A methionine at the end of a helix is the landmark of this site on the target, a STAS domain-containing protein, and the starting nanobody gathers aromatic side chains around it.

Target sequence: MTDAIELPSVLDLVAAPGLLENFLQRRGHDLILDAGQVQRVGGQCLQVLLAAHAAWAADGHNLLLQNPSEPFIDMLALMGLSPDELTHHVSAKNGETEQ

Starting nanobody: QVQLQESGGGLVQPGGSLRLSCAASGFTFSDDLMFWVRQAPEKGLEWVSTINADGSLTYYKDSVKGRFTVSRDNAKNTLYLQMNSLKPEDAAQYYCARNHADPETGSESYYRGQGTQVTVSS

Structure prediction before any mutation:
């Protein structure tokens, strides 16, 4: 089962615990993040996103990002990150297997 | 005022090792998430590693995982990057960085040091 999370418009200190809980509840499954409404990203939420990347990569499940907003992309770029680096693509090569 | 000062760069042969340091002042170092980023000539800025406030959790870009180790000594306000098995593609200016989000305004403050150069060549 593939779950989806719509990221809130403000990913700040207050949002970080809820975001972490959402990831923990969905660990072990493929997951889609929708970042289309994101207007700000703080360091605490960025840490949660990086932790999710590491967890999904360790589990071998897809963590995909859809509709990254311009503010989301710009905030990541300040730290040398692209949206792709927050994701894990098991099928990024248009297949089900690692090649 | 926030200051980050990197050191420890230099010239090494492929397969060699370097240990980078980042001396921090002007903020409560032990409260903050820290990053290592790098920039090679003709390339964009590239995230390398992240370490949480107490140093218990570390994250790495896939291409450096297993070769690089980030650590911190909060008593000395210092961030480290141990780089082993260096490859030509690791040559870059390396920066430590701090990202602080103000919880009341949502404003983001980002501070990156001046960097230290790592050159990998025979």
């Amino acid at each position: 089962m593939t779950d989806a999370i719509e990221l809130p418009s403000v990913l700040d200190l207050v949002a970080a615990p809820g975001l972490l809980e959402n990831f923990l509840q969905r660990r072990g499954h493929d997951l889609i993040l929708d970042a289309g409404q994101v207007q700000r990203v703080g360091g605490q939420c960025l840490q949660v996103l990086l932790a999710a990347h590491a967890a999904w990569a360790a589990d071998g499940h897809n963590l995909l990002l859809q509709n990254p907003s311009e503010p989301f992309i710009d905030m990541l770029a300040l730290m040398g990150l692209s949206p792709d680096e927050l994701t894990h693509h098991v099928s990024a090569k248009n297949g089900e297997t690692e090649q | 005022q926030v200051q980050l000062q990197e050191s420890g760069g230099g010239l090494v042969q492929p397969g060699g090792s370097l240990r980078l340091s980042c001396a921090a002042s002007g903020f409560t170092f032990s409260d903050d998430l820290m990053f290592w980023v790098r920039q090679a000539p003709e390339k964009g800025l590239e995230w390398v590693s992240t370490i949480n406030a107490d140093g218990s959790l570390t994250y790495y870009k896939d291409s450096v995982k297993g070769r690089f180790t980030v650590s911190r000594d909060n008593a000395k306000n210092t961030l480290y990057l141990q780089m082993n098995s260096l490859k030509p593609e690791d040559a870059a200016q390396y920066y430590c960085a701090r990202n602080h989000a103000d919880p009341e305004t949502g404003s983001e403050s980002y501070y990156r040091g001046q960097g230290t150069q790592v050159t990998v060549s025979s």

That methionine is the target's M79. The site also takes in the helix carrying target L46, Q47 and L50, and the loop residues G80 and L81. All structures and changes in binding described here are computed, and none has been checked by experiment. Each round mutates the baseline, meaning the best nanobody so far, and mutations are always in the binder.

What does L33F do to a design whose CDR1 leucine rests against target Q47?

Result: The variant ranks worse, and no reliable binding pose emerges. A rigid phenyl ring may fit beside the glutamine less easily than leucine does.

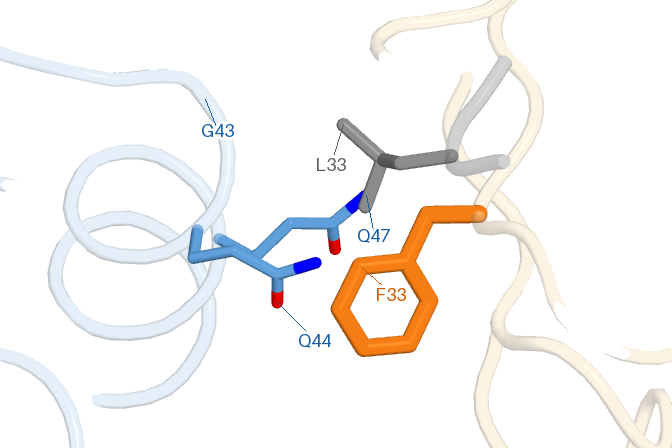
L33F is shown near target G43, Q44 and Q47, with the old side chain in gray, the new one in orange and target residues in blue. These views use one predicted model apiece and draw its polar contacts as dashes; the text goes by what most predictions agree on, which may be fewer bonds.

In CDR3, Y110 lies against target L78 and M79 and hydrogen bonds to the L78 backbone. How does Y110E fare?

Result: Predicted binding is weaker, and the placement is uncertain. Glutamate has neither a ring to cover these nonpolar residues nor a hydroxyl to donate a hydrogen bond, which probably explains the loss.

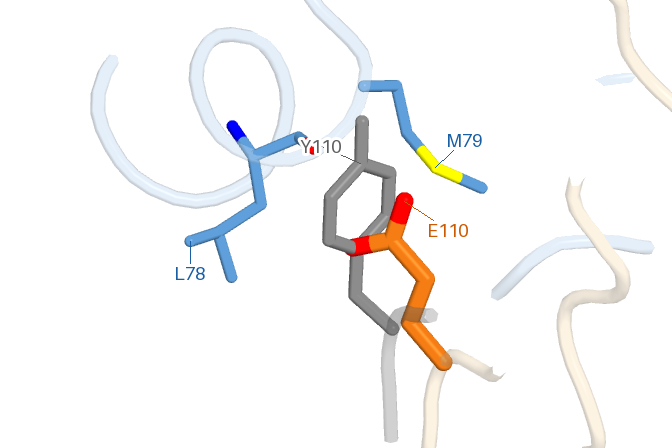
Y110E is shown beside target L78 and M79.

F35 in CDR1 touches target L46 and M79, while A97 in CDR3 makes no lasting contact. What happens with F35V/A97D?

Result: The pair ranks far worse and gives no dependable pose. Shrinking a hydrophobic contact or putting a charge at the base of CDR3 could each be costly, and this round cannot separate them.

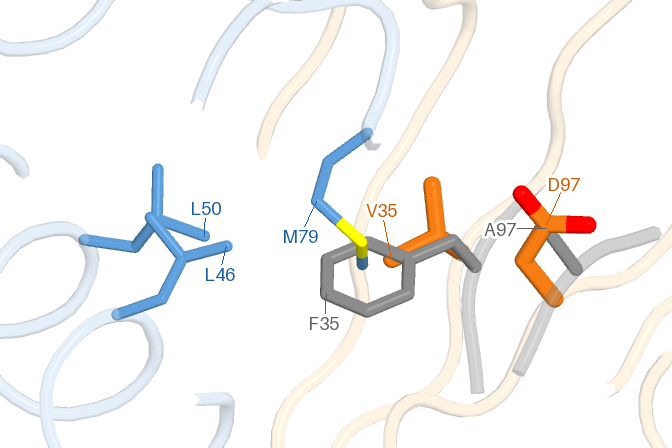
F35V/A97D is shown with target L46, L50 and M79.

What about F35V alone, replacing the ring that meets target L46 and M79?

Result: This is expected to be a much weaker binder, again without a settled pose, so the valine needs no help from A97D to cause a large loss. It is probably too short to span the leucine and methionine.

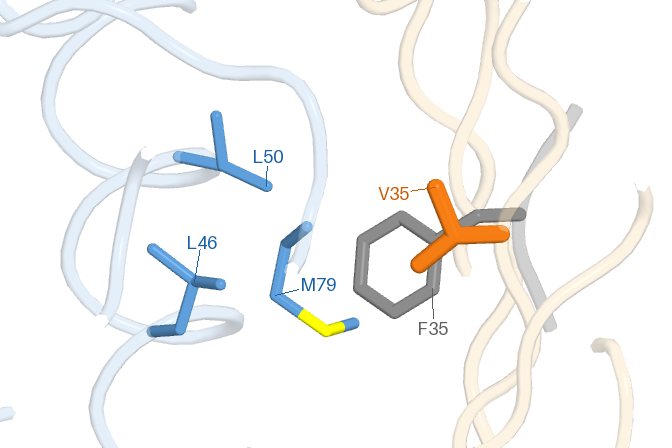
F35V appears with target L46, L50 and M79.

Within CDR3, N99 contacts target M79 and E108 contacts target M75. What follows from N99V/E108T?

Result: Predicted binding is far weaker, and the complex cannot be modelled with confidence. Both new side chains are short and branch near the backbone, which might limit the loop's reach, but neither can be singled out here.

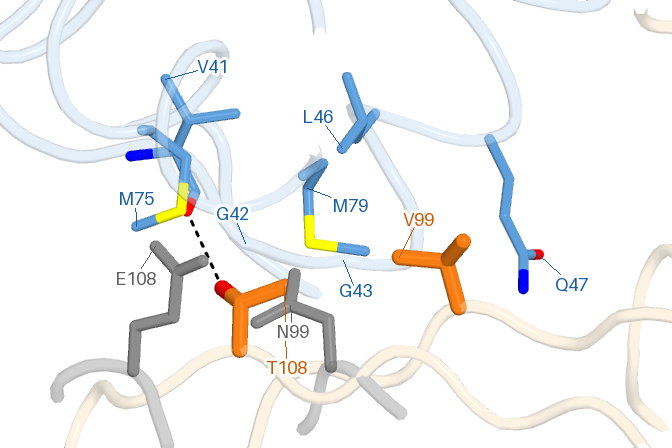
N99V/E108T is shown near target G42, G43, M75 and M79.

How does E108S, a small polar substitute for the glutamate lying on target M75, compare with the baseline?

Result: It ranks far worse, with no trustworthy pose. Serine gives up both length and negative charge, and either may matter.

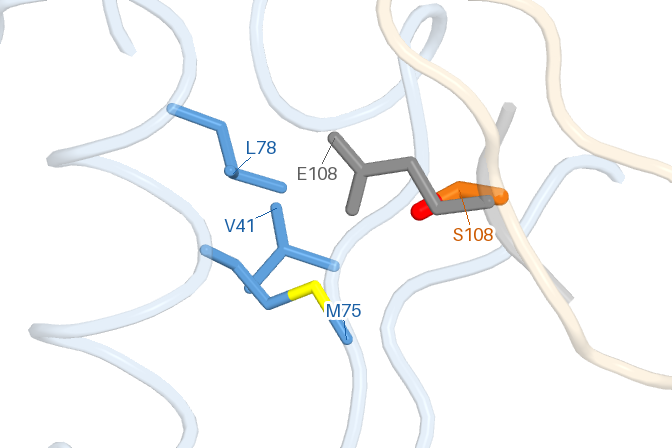
E108S is overlaid on the baseline pose beside target V41, M75 and L78.

And E108T by itself, at the same contact with target M75?

Result: It is expected to reduce affinity sharply, and the pose is again unresolved. Threonine's extra methyl group apparently cannot replace what glutamate offers. This mutation could account for the loss with N99V/E108T, leaving the effect of N99V unknown.

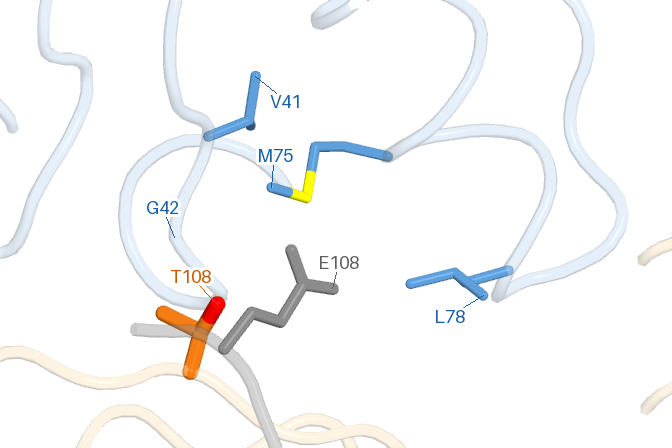
E108T is overlaid on the baseline pose near target V41, G42, M75 and L78.

Y59 in CDR2 lies along target L50, A51 and A54. What does Y59W bring?

Result: Predicted binding is much weaker, with no clear docking arrangement. The larger indole may not fit against this helix face, although there are no reliable contacts to confirm that.

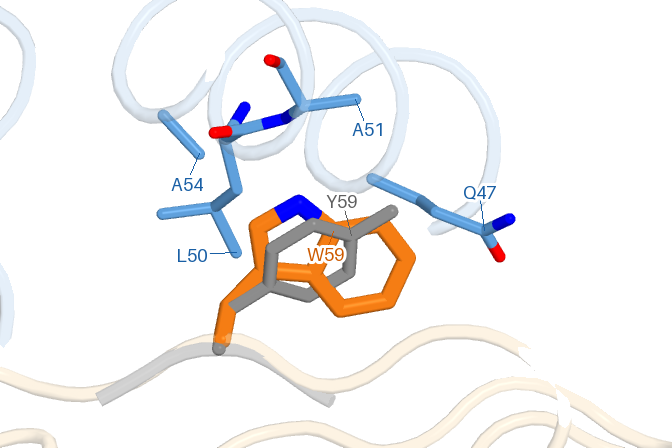
Y59W is shown with target Q47, L50, A51 and A54.

What if F35R puts arginine where the phenyl ring touches target L46 and M79?

Result: The design ranks far worse and cannot be placed reliably. Burying a positive charge against nonpolar side chains is the likely cost.

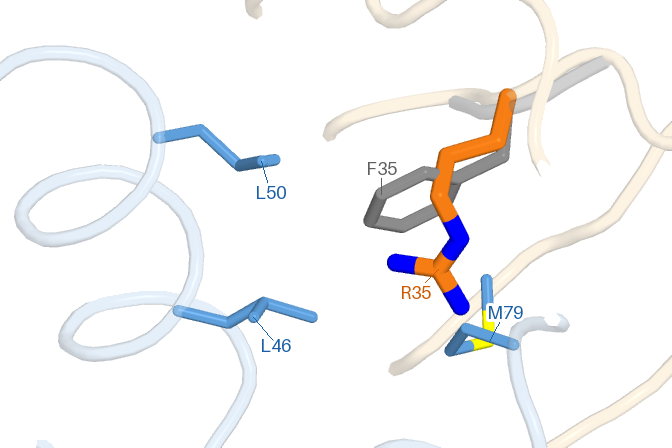
F35R is overlaid on the baseline pose with target L46, L50 and M79.

N99 presents a polar amide to target M79. What is the effect of N99M?

Result: The variant is expected to be a much stronger binder and becomes the baseline. M99 reaches target M75 as well as M79, and the binder's framework residue V37 now touches M79 too. A long, flexible, nonpolar side chain probably suits these methionines better than an amide that needs hydrogen bond partners.

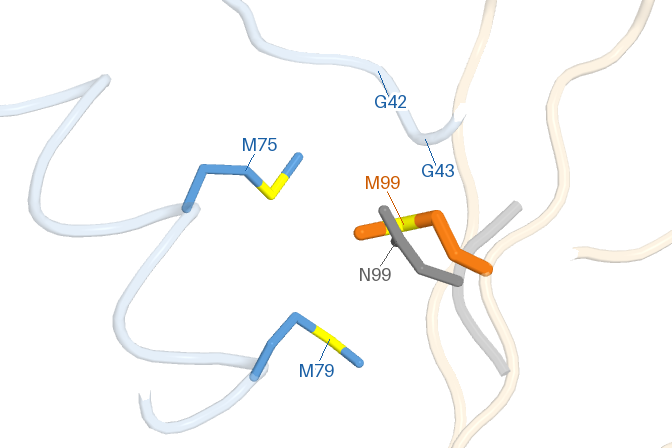
N99M is shown among target G42, G43, M75 and M79.

With M99 in place, E108 sits against target G42 and hydrogen bonds to the G43 backbone, while F35 still meets target L46 and M79. How does F35Y/E108T do?

Result: It ranks far worse, and its pose is uncertain. Threonine was costly on its own earlier and may fall short of that backbone, but the tyrosine's share is unknown.

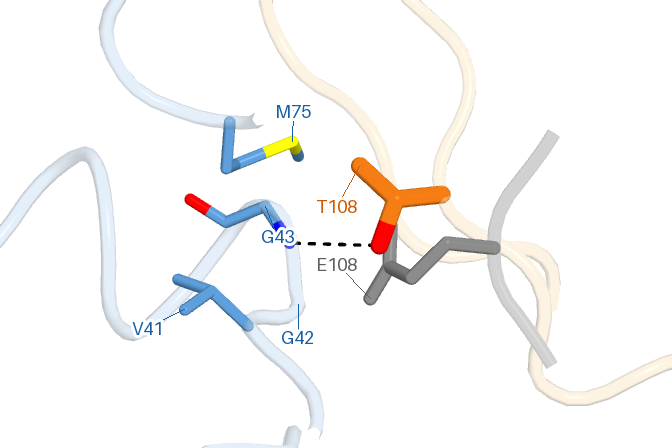
The E108T mutation is shown near target V41, G42, G43 and M75.

What of F35Y/L57F, which changes the ring on target L46 and M79 along with a CDR2 leucine that only grazes target Q47?

Result: Predicted binding is weaker. Y35 keeps the ring's contacts and adds a hydrogen bond to the target G43 backbone, while F57 has no consistent contact. The new bond may not repay the cost of burying a hydroxyl, though either mutation could be responsible.

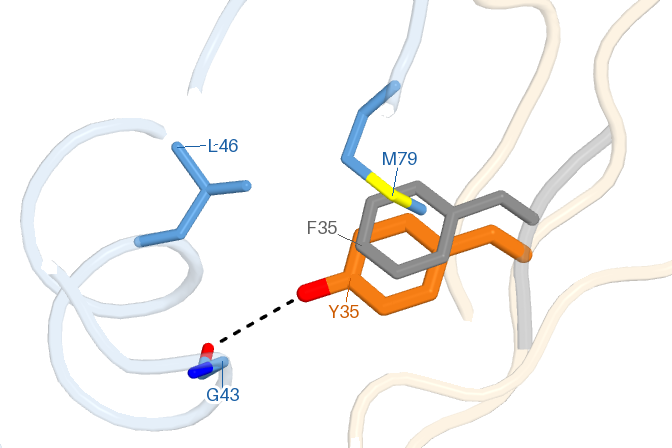
The F35Y mutation is shown with target G43, L46 and M79.

E108I puts a hydrocarbon side chain in place of the glutamate that touches target G42 and bonds to the G43 backbone. Where does it rank?

Result: It ranks far worse, with no dependable pose. Serine, threonine and isoleucine have all lost heavily here, suggesting that the position needs glutamate's reach, its carboxylate or both.

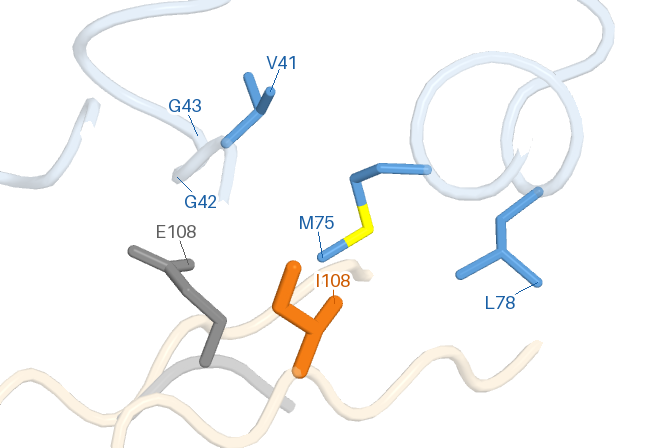
E108I is overlaid on the baseline pose near target G42, G43 and M75.

L57 just brushes target Q47, and A101 in CDR3 has no stable contact. What comes of L57S/A101D?

Result: The pair is expected to enhance affinity and is carried forward with N99M as the baseline. S57 still only skims Q47, but D101 settles against target G42 and G43 and hydrogen bonds to the backbone of G43 and Q44. The binder's E108 exchanges its G43 bond for a salt bridge with target R40. Aspartate suits the exposed backbone NH groups at the start of a helix, making D101 the likelier contributor, though neither mutation is tested alone.

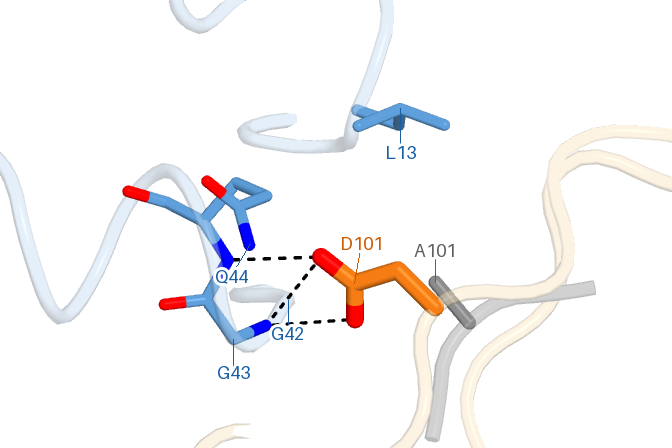
The A101D mutation is shown with target L13, G42, G43 and Q44.

M99 now lies against target G43 and M79, and S107 in CDR3 is at the edge of contact with target R40. What does M99L/S107D change?

Result: Predicted binding is about the same, so the baseline stays. L99 keeps the same partners, suggesting that another sizeable nonpolar residue can serve. D107 hardly reaches R40, which may be why its charge brings no evident gain.

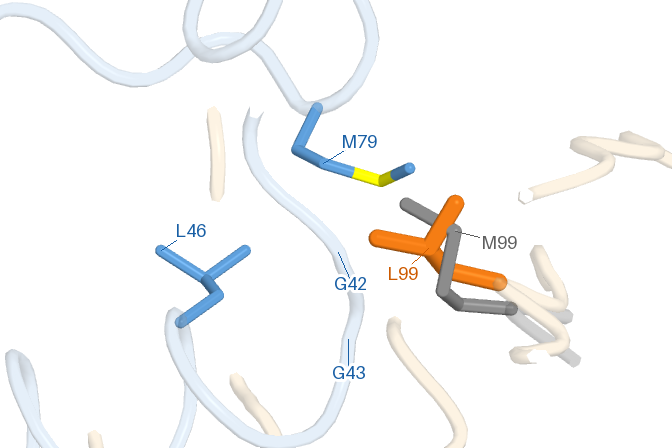
The M99L mutation is shown near target G42, G43, L46 and M79.

T50 in CDR2 touches target L50, while D101 bonds to the backbone of target G43 and Q44. How does T50W/D101Y turn out?

Result: It is expected to be a far weaker binder, and no convincing pose is found. Tryptophan may crowd the helix, and tyrosine removes the carboxylate from its tip; the two effects cannot be told apart.

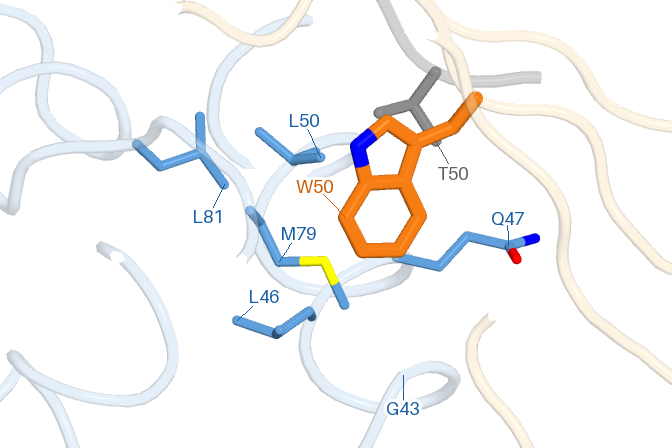
The T50W mutation is shown with target L46, Q47, L50, M79 and L81.

F35 meets target L46 and M79, and Y59 now covers target Q47, L50 and A51. What happens with F35M/Y59G?

Result: The variant ranks far worse. M35 keeps M79 but loses L46, and G59 makes no lasting contact. Binder N52 picks up target Q47, while binder L33 loses target G43. Removing both rings probably leaves the helix poorly covered, with each mutation's share unknown.

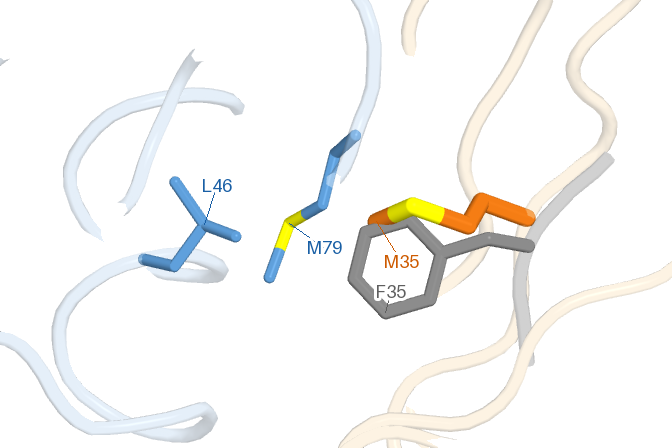
The F35M mutation is shown beside target L46 and M79.

What does F35P do at that same contact with target L46 and M79?

Result: Predicted binding is much weaker. P35 reaches only M79. Binder W47 gains contact with that methionine, but Y110 loses it and L33 loses target G43. Proline probably underfills the space and may also distort the nanobody's strand.

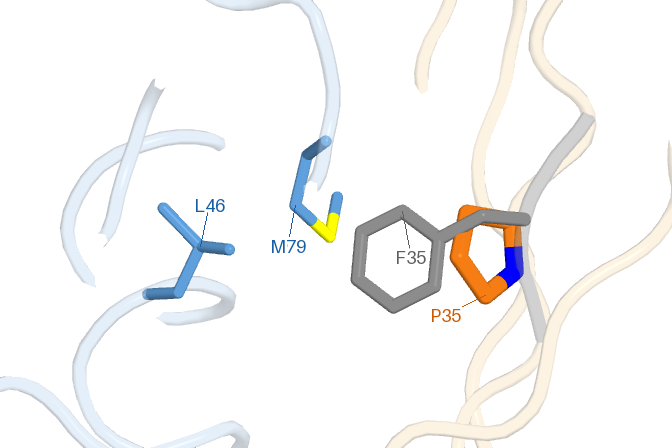
F35P appears next to target L46 and M79.

How does F35V/D101H fare, changing both the ring on target L46 and M79 and the aspartate bonded to target G43 and Q44?

Result: The pair is expected to reduce affinity greatly, and the pose is unresolved. Histidine may suit the helix tip less well than aspartate, but F35V alone caused a large loss earlier and could explain this one.

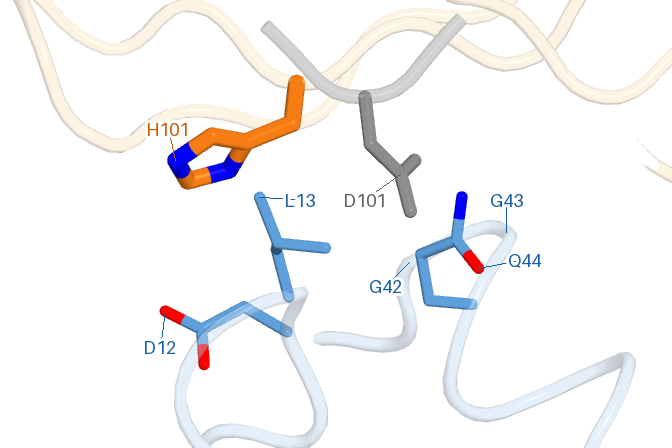
The D101H mutation is shown near target D12, L13, G42, G43 and Q44.

Which design ranks best overall? It is the starting nanobody with L57S/N99M/A101D, which has a confidently modelled interface and is expected to be a much stronger binder than the start.

Final sequence: QVQLQESGGGLVQPGGSLRLSCAASGFTFSDDLMFWVRQAPEKGLEWVSTINADGSSTYYKDSVKGRFTVSRDNAKNTLYLQMNSLKPEDAAQYYCARMHDDPETGSESYYRGQGTQVTVSS

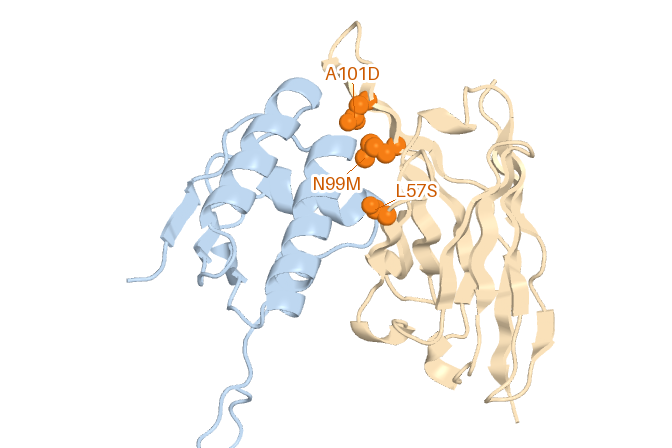
The whole final complex is shown with the target in pale blue, the binder in pale orange and the side chains of L57S/N99M/A101D as orange spheres.

What does this target want from a binder? The predictions favor close nonpolar packing around target M79. That means phenylalanine at binder position 35, which also reaches target L46, methionine or probably leucine at 99, and tyrosine at 110, which adds a hydrogen bond to the target L78 backbone.

Near the start of the target helix at G43, they favor acidic side chains with partners in reach: glutamate at binder position 108 for target R40 and, on the evidence of a paired mutation, aspartate at 101 for the backbone. Further along that helix, the binder's L33 and Y59 rank above their larger replacements, and T50 rests on target L50. In the framework, W47 covers target L50, G80 and L81 and forms a backbone hydrogen bond with G80, while K61 pairs with target E85, though neither position is varied.

The predictions argue against small or positively charged residues at 35, glutamate at 110, shorter uncharged residues at 108, and added bulk at 33 or 59. Large aromatics at 50 and 101 are also disfavored, at least when introduced together.